# Tuning a nanobody against a Halomonas DUF3617 protein

An arginine stands out on one strand of this DUF3617 family protein from Halomonas, its long, charged side chain close to a greasy patch of isoleucine and methionine. Our binder, a nanobody, is modelled over that patch. All structures and binding effects here are computed, and none is measured.

Target: MSRKTVLEVAAIMAMMGMAPVGWASGIPEQFLGFWEKQESCSKALTFGMPDTGLIIREASIMGYEQPCDLKTILASGETTLHATFSCHFPDGSEDIDYQFEKSTQGKLQYHTEGFDSDPLVRCES

Starting nanobody: QVQLVESGGGLVQAGGSLRLSCAASGFTGEIYMMAWYRQAPGKEREWVAAIFVKPDSIKYADSVKGRFTISRDNAKNTVYLQMNSLKPEDTAVYYCYVFGYDSYWGQGTQVTVSA

The two are predicted to dock like this:
């Protein structure tokens, strides 16, 4: 059985009665995929590696040669996600906060300290 | 289901060699990265060596360059770590890592290098 890490998720509910995300085990489906700038999708898929985009899976993400494992979902909504990842570098690991947002047209942007992505599309693979 | 089966760890004297193997099975779509990580007592887990599937790129941590060699056998979905000129500071639990459908970690294999 492949292991999906069962993540303990603690999310602070909005006062409007929304259920906490604390019993969800991973990144919600609407964020999953191979995300890249539209003009770069063919190149990124051919190389199997995003450039400024991300591969987003249920419990992990991959940037350009940068794997990260999901650590904590801090807040989750229908079009937004704020989570901390343990990102693995040569000689160490660092926790990095990611903020994801989706447009109504299905494009994704993400933000970290020091970087804001362009709008990304889900590349067909 | 994806399975990572590690082997090859053990006790070795400084200056010696070990070869670690990790067989990945379960055929869960594309594999983007295969790697070895390690964690010494009291330290954070660190990237040792990685193969990125395309454009077939290999990277090493500075602390192991010239001593360790990562390789893979595509027909068997197996990744290897040849560790030469081992030093006591290489003592750690070594983990196999695969990024594909999701990320997967092996249970780890102990490498102990005695003076």
């Amino acid at each position: 059985m492949s292991r999906k890490t069962v993540l303990e998720v603690a999310a602070i509910m909005a006062m409007m009665g929304m259920a906490p995300v604390g019993w969800a085990s991973g990144i919600p489906e609407q964020f999953l995929g191979f995300w890249e700038k539209q003009e770069s999708c063919s190149k990124a898929l051919t190389f199997g590696m995003p450039d400024t985009g991300l591969i987003i899976r249920e419990a992990s993400i991959m940037g350009y040669e940068q794997p990260c494992d999901l650590k904590t979902i801090l807040a989750s909504g229908e079009t937004t996600l704020h989570a901390t990842f343990s990102c693995h570098f040569p000689d160490g690991s660092e926790d990095i906060d990611y903020q994801f947002e989706k447009s109504t047209q299905g494009k994704l942007q993400y933000h970290t300290e020091g970087f804001d992505s362009d709008p990304l599309v889900r590349c067909e693979s | 289901q994806v399975q990572l089966v590690e082997s090859g760890g053990g006790l070795v004297q400084a200056g010696g060699s070990l070869r670690l193997s990790c067989a990945a099975s379960g055929f869960t779509g594309e594999i983007y990265m295969m790697a070895w990580y390690r964690q010494a007592p009291g330290k954070e887990r660190e990237w040792v060596a990685a193969i990125f599937v395309k454009p077939d790129s290999i990277k090493y941590a500075d602390s192991v360059k010239g001593r360790f060699t990562i390789s893979r056998d595509n027909a068997k979905n197996t990744v290897y770590l040849q560790m030469n000129s081992l030093k006591p500071e290489d003592t750690a639990v070594y983990y196999c890592y695969v990024f594909g459908y999701d990320s997967y970690w092996g249970q780890g294999t102990q490498v102990t290098v005695s003076a």

Residues are numbered sequentially along each chain, not by an antibody scheme. Each mutant is built on the running best and compared with it.

## 1. Positions 33, 52 and 102

Would M33Q+F52L+D102N make this nanobody better or worse at binding? Worse, by prediction. Binder Met33 in CDR1 lies against target Met62 and Pro67, Phe52 in CDR2 against target Met49 and Glu65, and Asp102 in CDR3 hydrogen-bonds to target Ala59 and Ser60. The mutant has no reliable pose. Removing a negative charge near target Glu58 may not repay the lost hydrophobic packing.

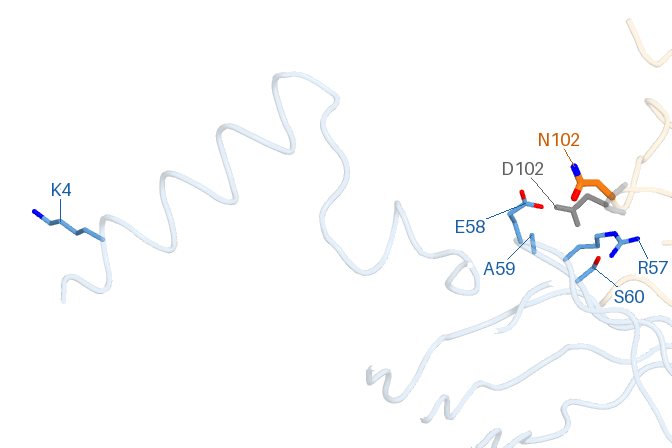
D102N near target Arg57, Glu58 and Ser60, with the old side chain gray, the new one orange and target residues blue. Each close-up shows one of several predicted models, with close polar atoms joined by dashes; only those that persist from model to model count as bonds in the text.

## 2. Positions 59, 99 and 101

True or false: K59Q+F99E+Y101Q changes binding very little? False; predicted binding deteriorates, and the placement becomes uncertain. Binder Lys59 only grazes target Glu65, and Tyr101 bonds to target Arg57 through its backbone. Binder Phe99, however, nestles among target Ile55, Arg57, Ser60, Ile61 and Met62, where burying a charge is probably costly.

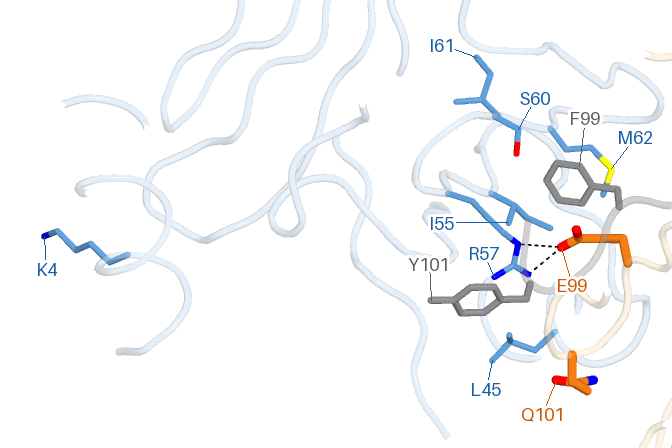
F99E and Y101Q near target Ile55, Arg57 and Met62.

## 3. Positions 52, 55 and 101

How does F52Y+P55I+Y101R change binding? It boosts predicted binding, and this mutant becomes the running best. Binder Tyr52 keeps the old ring's contacts, adds target Met62 and hydrogen-bonds to the backbone of target Glu65. Binder Ile55 rests on target Phe47 as proline did, and Arg101 retains the backbone bond to target Arg57.

Elsewhere, binder Trp47 reaches target His88, Asp62 bonds backbone to backbone with target Pro90, and Ser103 gains a hydrogen bond to target Ser60. Binder Tyr97 leaves target Pro67, while Asp102 loosens from target Arg57 and Ala59. The new hydroxyl is a plausible contributor, though the three mutations share the credit.

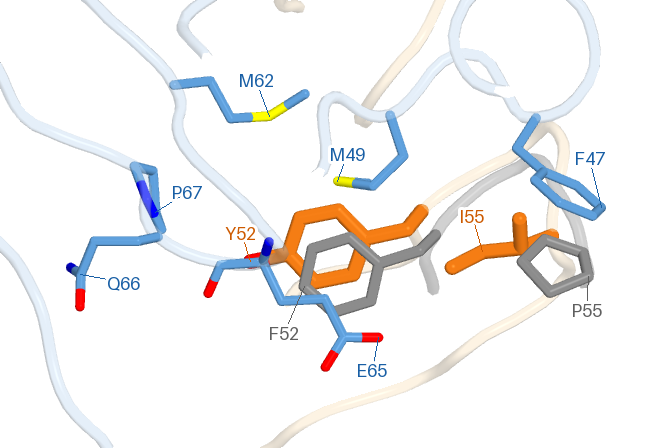
F52Y and P55I near target Phe47, Met49, Met62 and Glu65.

## 4. Positions 54, 57 and 99

Is K54Y+S57P+F99Q worth synthesizing for tighter binding? No, it is predicted to bind far worse, with no dependable pose. Binder Lys54 leans on target Phe47, and Ser57 hydrogen-bonds to target Glu65. Proline cannot donate that bond, and glutamine is likely a poor substitute in the greasy seat of binder Phe99.

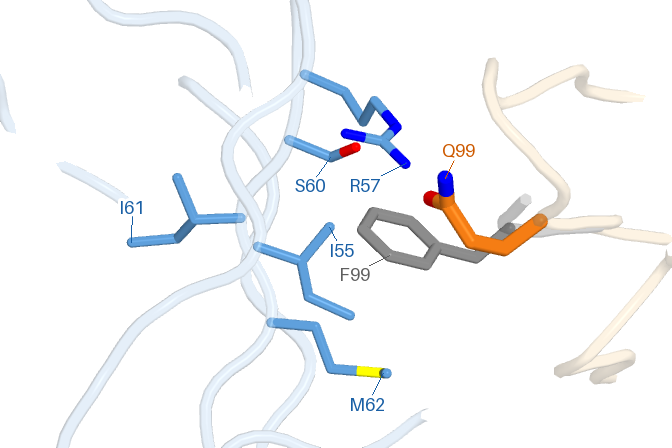
F99Q, laid onto the earlier design's pose, near target Ile55, Arg57 and Met62.

## 5. Positions 32, 97 and 103

Hypothetically, would Y32F+Y97M+S103G help or hurt? It hurts predicted binding. Binder Tyr32 covers target Gly48 and Ile55, Tyr97 brushes target Ser60 and Asp69, and Ser103 bonds to target Ser60. Each mutation removes a hydroxyl, which may matter, but the new pose is too uncertain to say where.

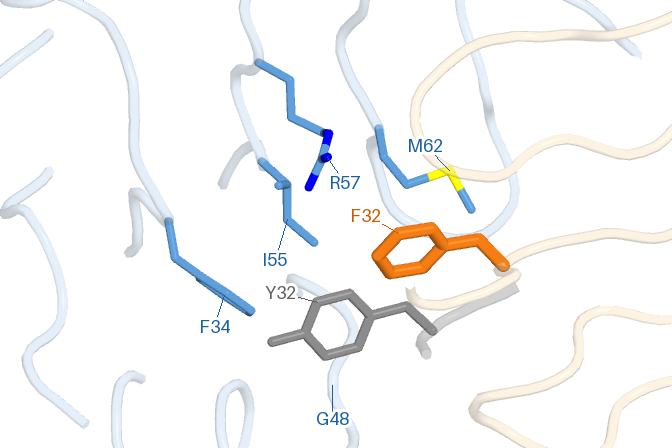
Y32F near target Phe34, Gly48 and Ile55.

## 6. Positions 32, 52 and 97

True or false: Y32Q+Y52H+Y97L leaves binding about the same? False; computed binding falls steeply, and no clear pose emerges. Three binder tyrosines go at once. Glutamine offers target Ile55 less flat surface, and histidine is probably too short to copy the bond from binder Tyr52 to target Glu65.

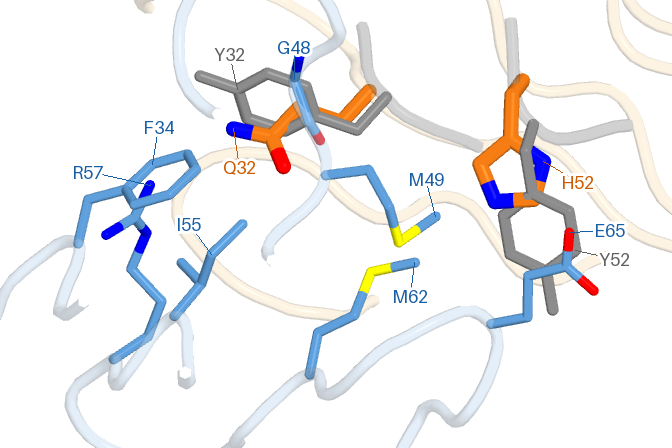
Y52H and Y32Q near target Met49, Ile55 and Glu65.

## 7. Positions 32 and 100

What does Y32Q+G100Y do to binding? It badly erodes predicted binding and leaves the docking unresolved. Besides losing the ring over target Gly48 and Ile55, the binder gains bulk at Gly100, whose backbone bonds to target Arg57. That CDR3 turn may depend on glycine's flexibility.

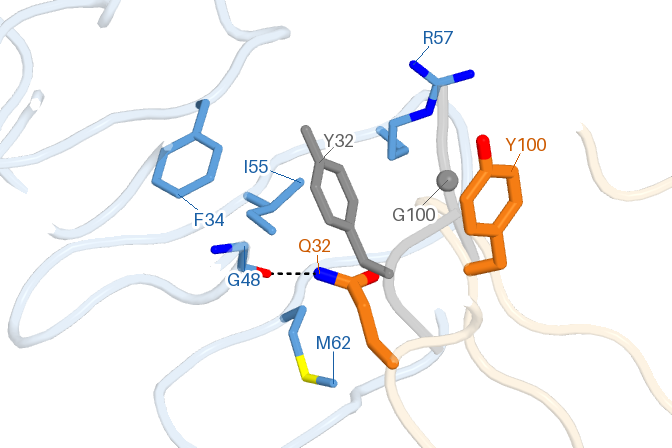
Y32Q and G100Y near target Gly48, Ile55 and Arg57.

## 8. Positions 32, 52 and 54

Would Y32W+Y52K+K54L be worth making? No, it is expected to bind far worse and has no trustworthy pose. Tryptophan may crowd target Gly48, and lysine gives up a ring against target Met49 and Met62. Leucine at binder position 54 might suit target Phe47, but any benefit is hidden.

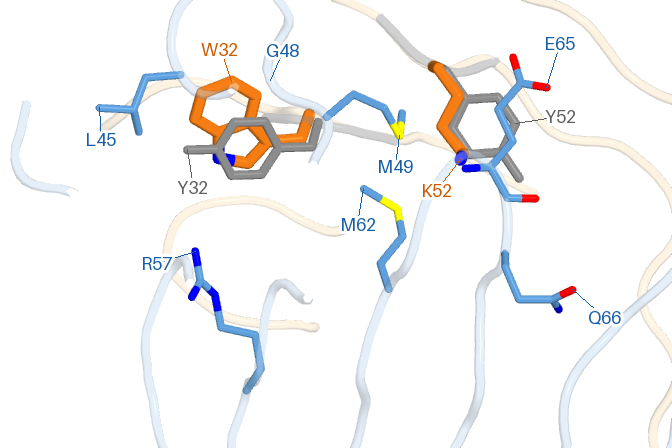
Y32W and Y52K, laid onto the earlier design's pose, near target Gly48, Met49 and Glu65.

## 9. Positions 54 and 102

Would K54F+D102L strengthen or weaken binding? It greatly weakens it in the model, leaving no settled pose. Binder Lys54 packs against target Phe47, while Asp102 now only skims target Arg57. Pairing two aromatic rings sounds attractive, and the old contacts do not explain the drop.

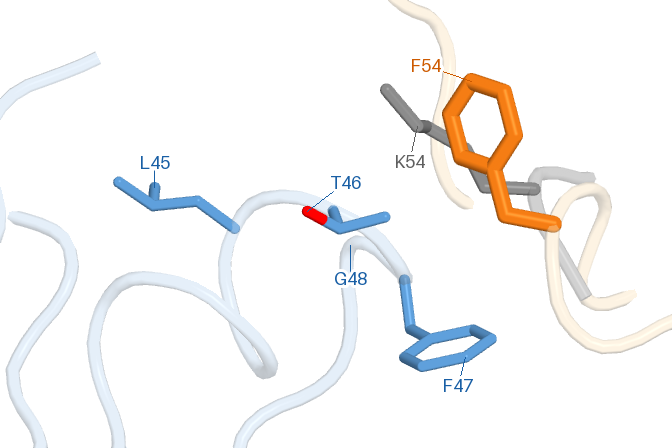
K54F near target Thr46, Phe47 and Gly48.

## 10. Positions 57 and 100

True or false: S57I+G100A makes little difference? False; predicted binding deteriorates sharply, and the pose is in doubt. Isoleucine lacks the hydroxyl that binder Ser57 offers target Glu65. Even alanine might strain the turn where binder Gly100 meets target Arg57.

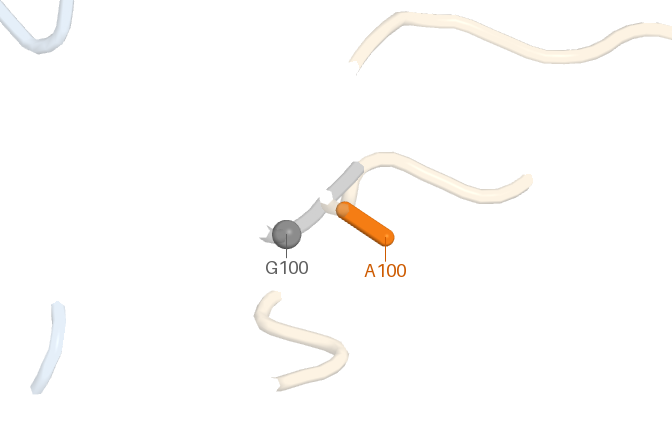
G100A, with no target residue close enough to be drawn.

## 11. Positions 32 and 99

How does Y32L+F99I affect binding? It erodes modelled binding severely, with no convincing placement. Binder Tyr32 and Phe99 both press on target Ile55. Their replacements are hydrophobic too, suggesting that this patch needs the size or flatness of a ring as well as greasiness.

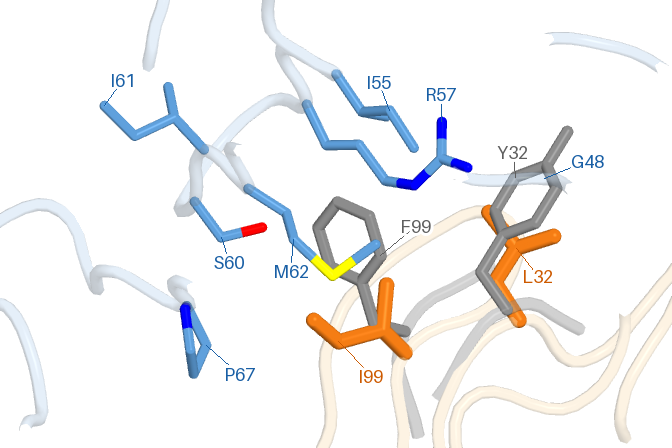
F99I and Y32L near target Gly48, Ile55 and Met62.

## 12. Positions 99 and 103

Is F99L+S103H a candidate for synthesis? No, the prediction is far worse and the pose unreliable. Leucine probably underfills the space between target Ile55, Arg57 and Met62, while histidine puts a bulky ring where the small binder Ser103 bonds to target Ser60.

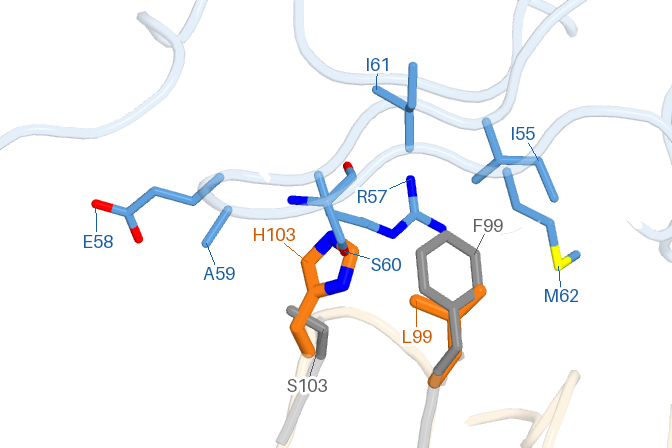
F99L and S103H, laid onto the earlier design's pose, near target Ile55, Arg57 and Ser60.

## 13. Positions 32, 52 and 99

Would Y32N+Y52S+F99L bind better or worse? Far worse, by computation, and without a firm pose. The binder sheds the rings that cover target Gly48, Met49, Ile55 and Met62. The smaller replacements likely leave much of that surface bare.

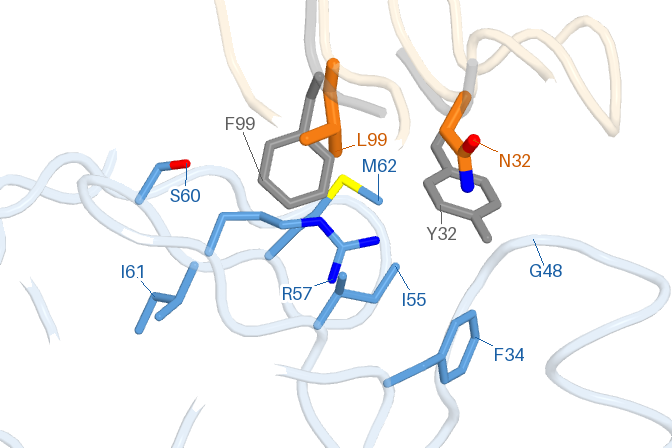
F99L and Y32N, laid onto the earlier design's pose, near target Gly48, Ile55 and Met62.

## 14. Positions 33 and 54

True or false: M33F+K54T hardly alters binding? False; expected binding drops a long way, and the docking is unclear. Binder Met33 bends against target Pro67, where a rigid ring may not fit. Threonine also replaces the lysine beside target Phe47, so the blame cannot be separated.

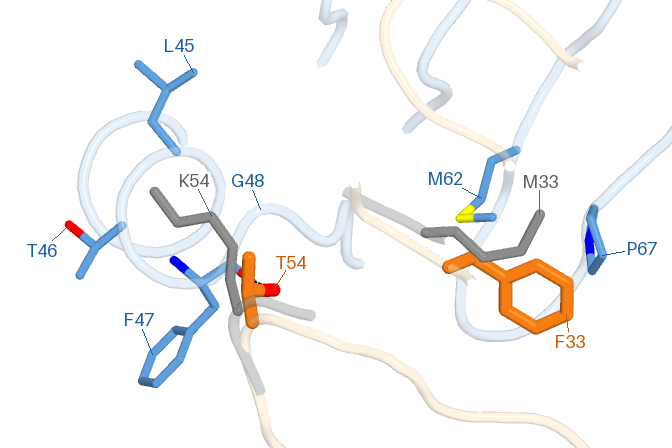
K54T and M33F near target Phe47, Met62 and Pro67.

## 15. Positions 57 and 102

What happens to binding with S57T+D102G? Predicted binding erodes heavily, and no secure pose remains. Threonine keeps the hydroxyl that binder Ser57 presents to target Glu65, and binder Asp102 makes only glancing contact with target Arg57. These contacts give little explanation for so large a loss.

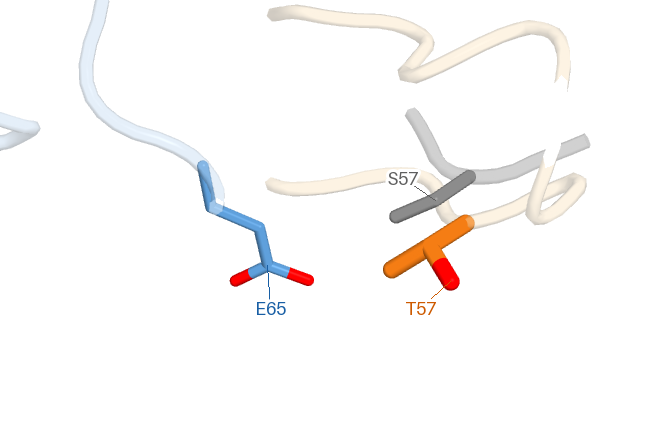
S57T beside target Glu65.

## 16. Positions 54 and 56

Is K54G+D56G worth synthesizing? Yes, it is predicted to bind far better and becomes the running best. Binder Gly54 makes only faint contact with target Phe47, where lysine packed, and position 56 has no steady contact before or after. Yet binder Ile55, between them, now reaches target Glu65. The paired glycines may let CDR2 settle more closely, though neither is tested alone.

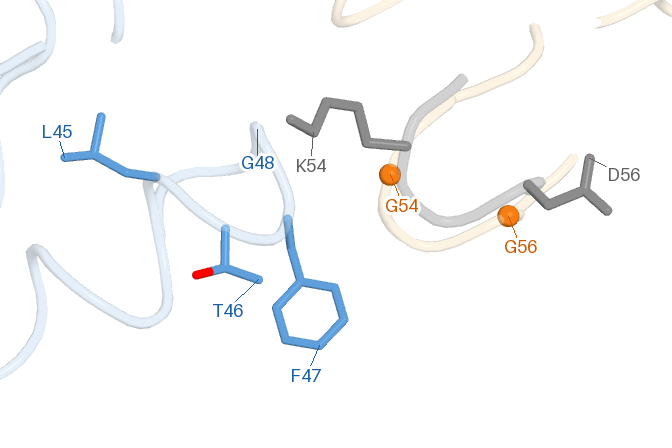
K54G and D56G near target Thr46, Phe47 and Gly48.

## 17. Positions 102 and 103

Would D102L+S103A improve or impair binding? It improves predicted binding, giving a new running best. Binder Leu102 grazes target Arg57 as aspartate did, and Ala103 gives up the hydrogen bond to target Ser60. Binder Ile55 adds target Tyr64, while Trp47 leaves target Pro90.

The local contacts do not explain the gain, although shedding a negative charge near target Glu58 could help. D102L also appears in mutant 9, so that loss may reflect K54F or the different background.

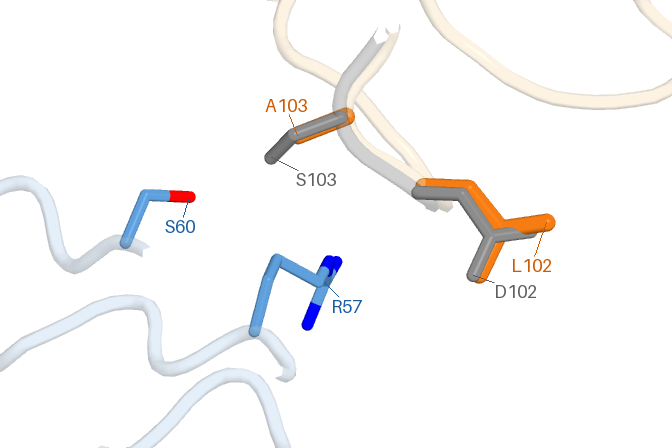
S103A and D102L near target Arg57 and Ser60.

## 18. Positions 54 and 99

True or false: G54R+F99L has little effect? False; computed binding deteriorates greatly, and the pose is undetermined. Arginine may undo the freedom of binder Gly54 beside target Phe47. Leucine again replaces the ring on target Ile55, Arg57, Ser60 and Met62.

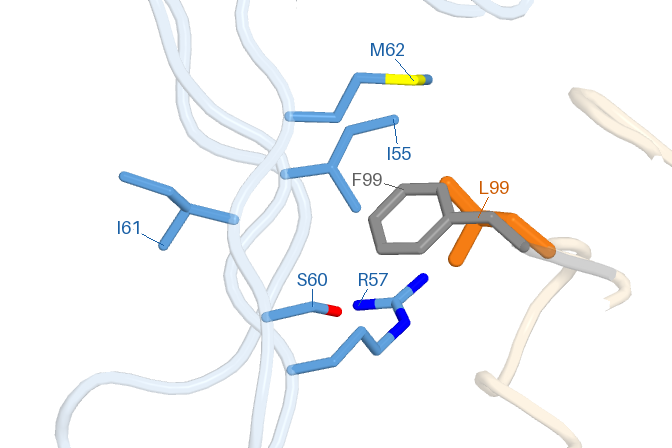
F99L near target Ile55, Arg57, Ser60 and Met62.

## 19. Positions 59, 97 and 100

How does K59L+Y97W+G100D alter binding? It erodes predicted binding drastically, leaving no credible pose. By now binder Lys59 forms a salt bridge with target Glu65, and Tyr97 hydrogen-bonds to target Ser60. Leucine cannot make the first, tryptophan may disrupt the second, and aspartate could distort the glycine turn at target Arg57.

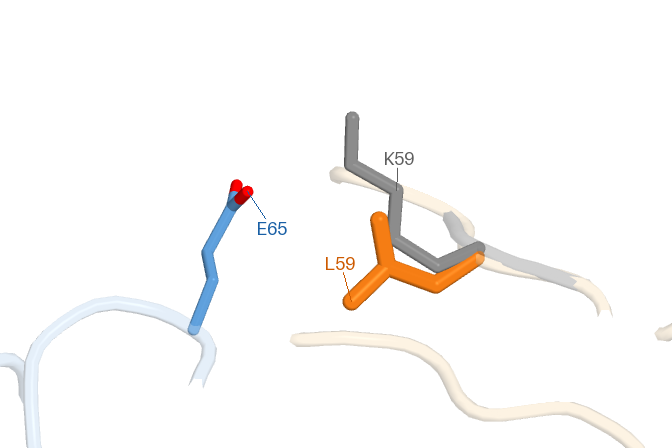
K59L, laid onto the earlier design's pose, beside target Glu65.

## The resulting design

Mutant 17 is the overall best, carrying F52Y+K54G+P55I+D56G+Y101R+D102L+S103A. It is predicted to bind far better than the start, with a confidently modelled interface.

Final nanobody: QVQLVESGGGLVQAGGSLRLSCAASGFTGEIYMMAWYRQAPGKEREWVAAIYVGIGSIKYADSVKGRFTISRDNAKNTVYLQMNSLKPEDTAVYYCYVFGRLAYWGQGTQVTVSA

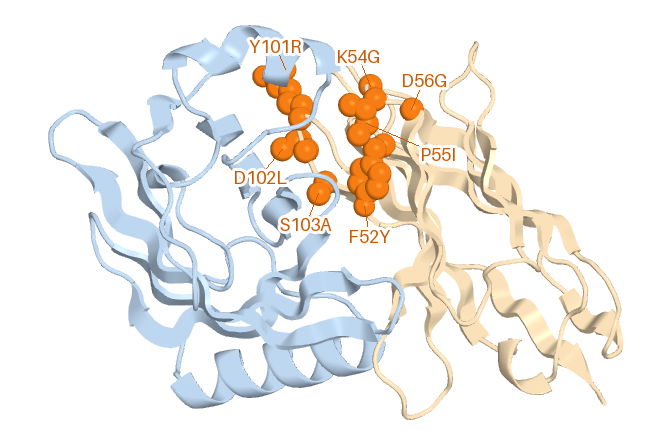
The final complex, with the target pale blue, the binder pale orange and side chains that differ from the start as orange spheres.

## What this target wants

The predictions favor aromatic cover for the hydrophobic patch: binder Tyr32 and Phe99 on target Ile55, and Tyr52 on target Met49 and Met62. Binder Met33 adds flexible packing against target Pro67, and framework Tyr37 and Trp47 lie against target His88.

They also favor polar partners for target Glu65, supplied by binder Tyr52, Ser57 and Lys59, and glycines flanking the hydrophobic binder Ile55, which spans target Phe47, Met49 and Tyr64. In CDR3, the backbone of Gly100 and Arg101 holds target Arg57, Tyr97 bonds to target Ser60, and positions 102 and 103 do well as a nonpolar pair.

The predictions argue against replacing the rings at binder positions 32 and 99, losing tyrosine at 52, adding a side chain at 100, restoring bulk at 54, or changing Ser57. Every mutant combines several mutations, so these preferences are inferred from combinations.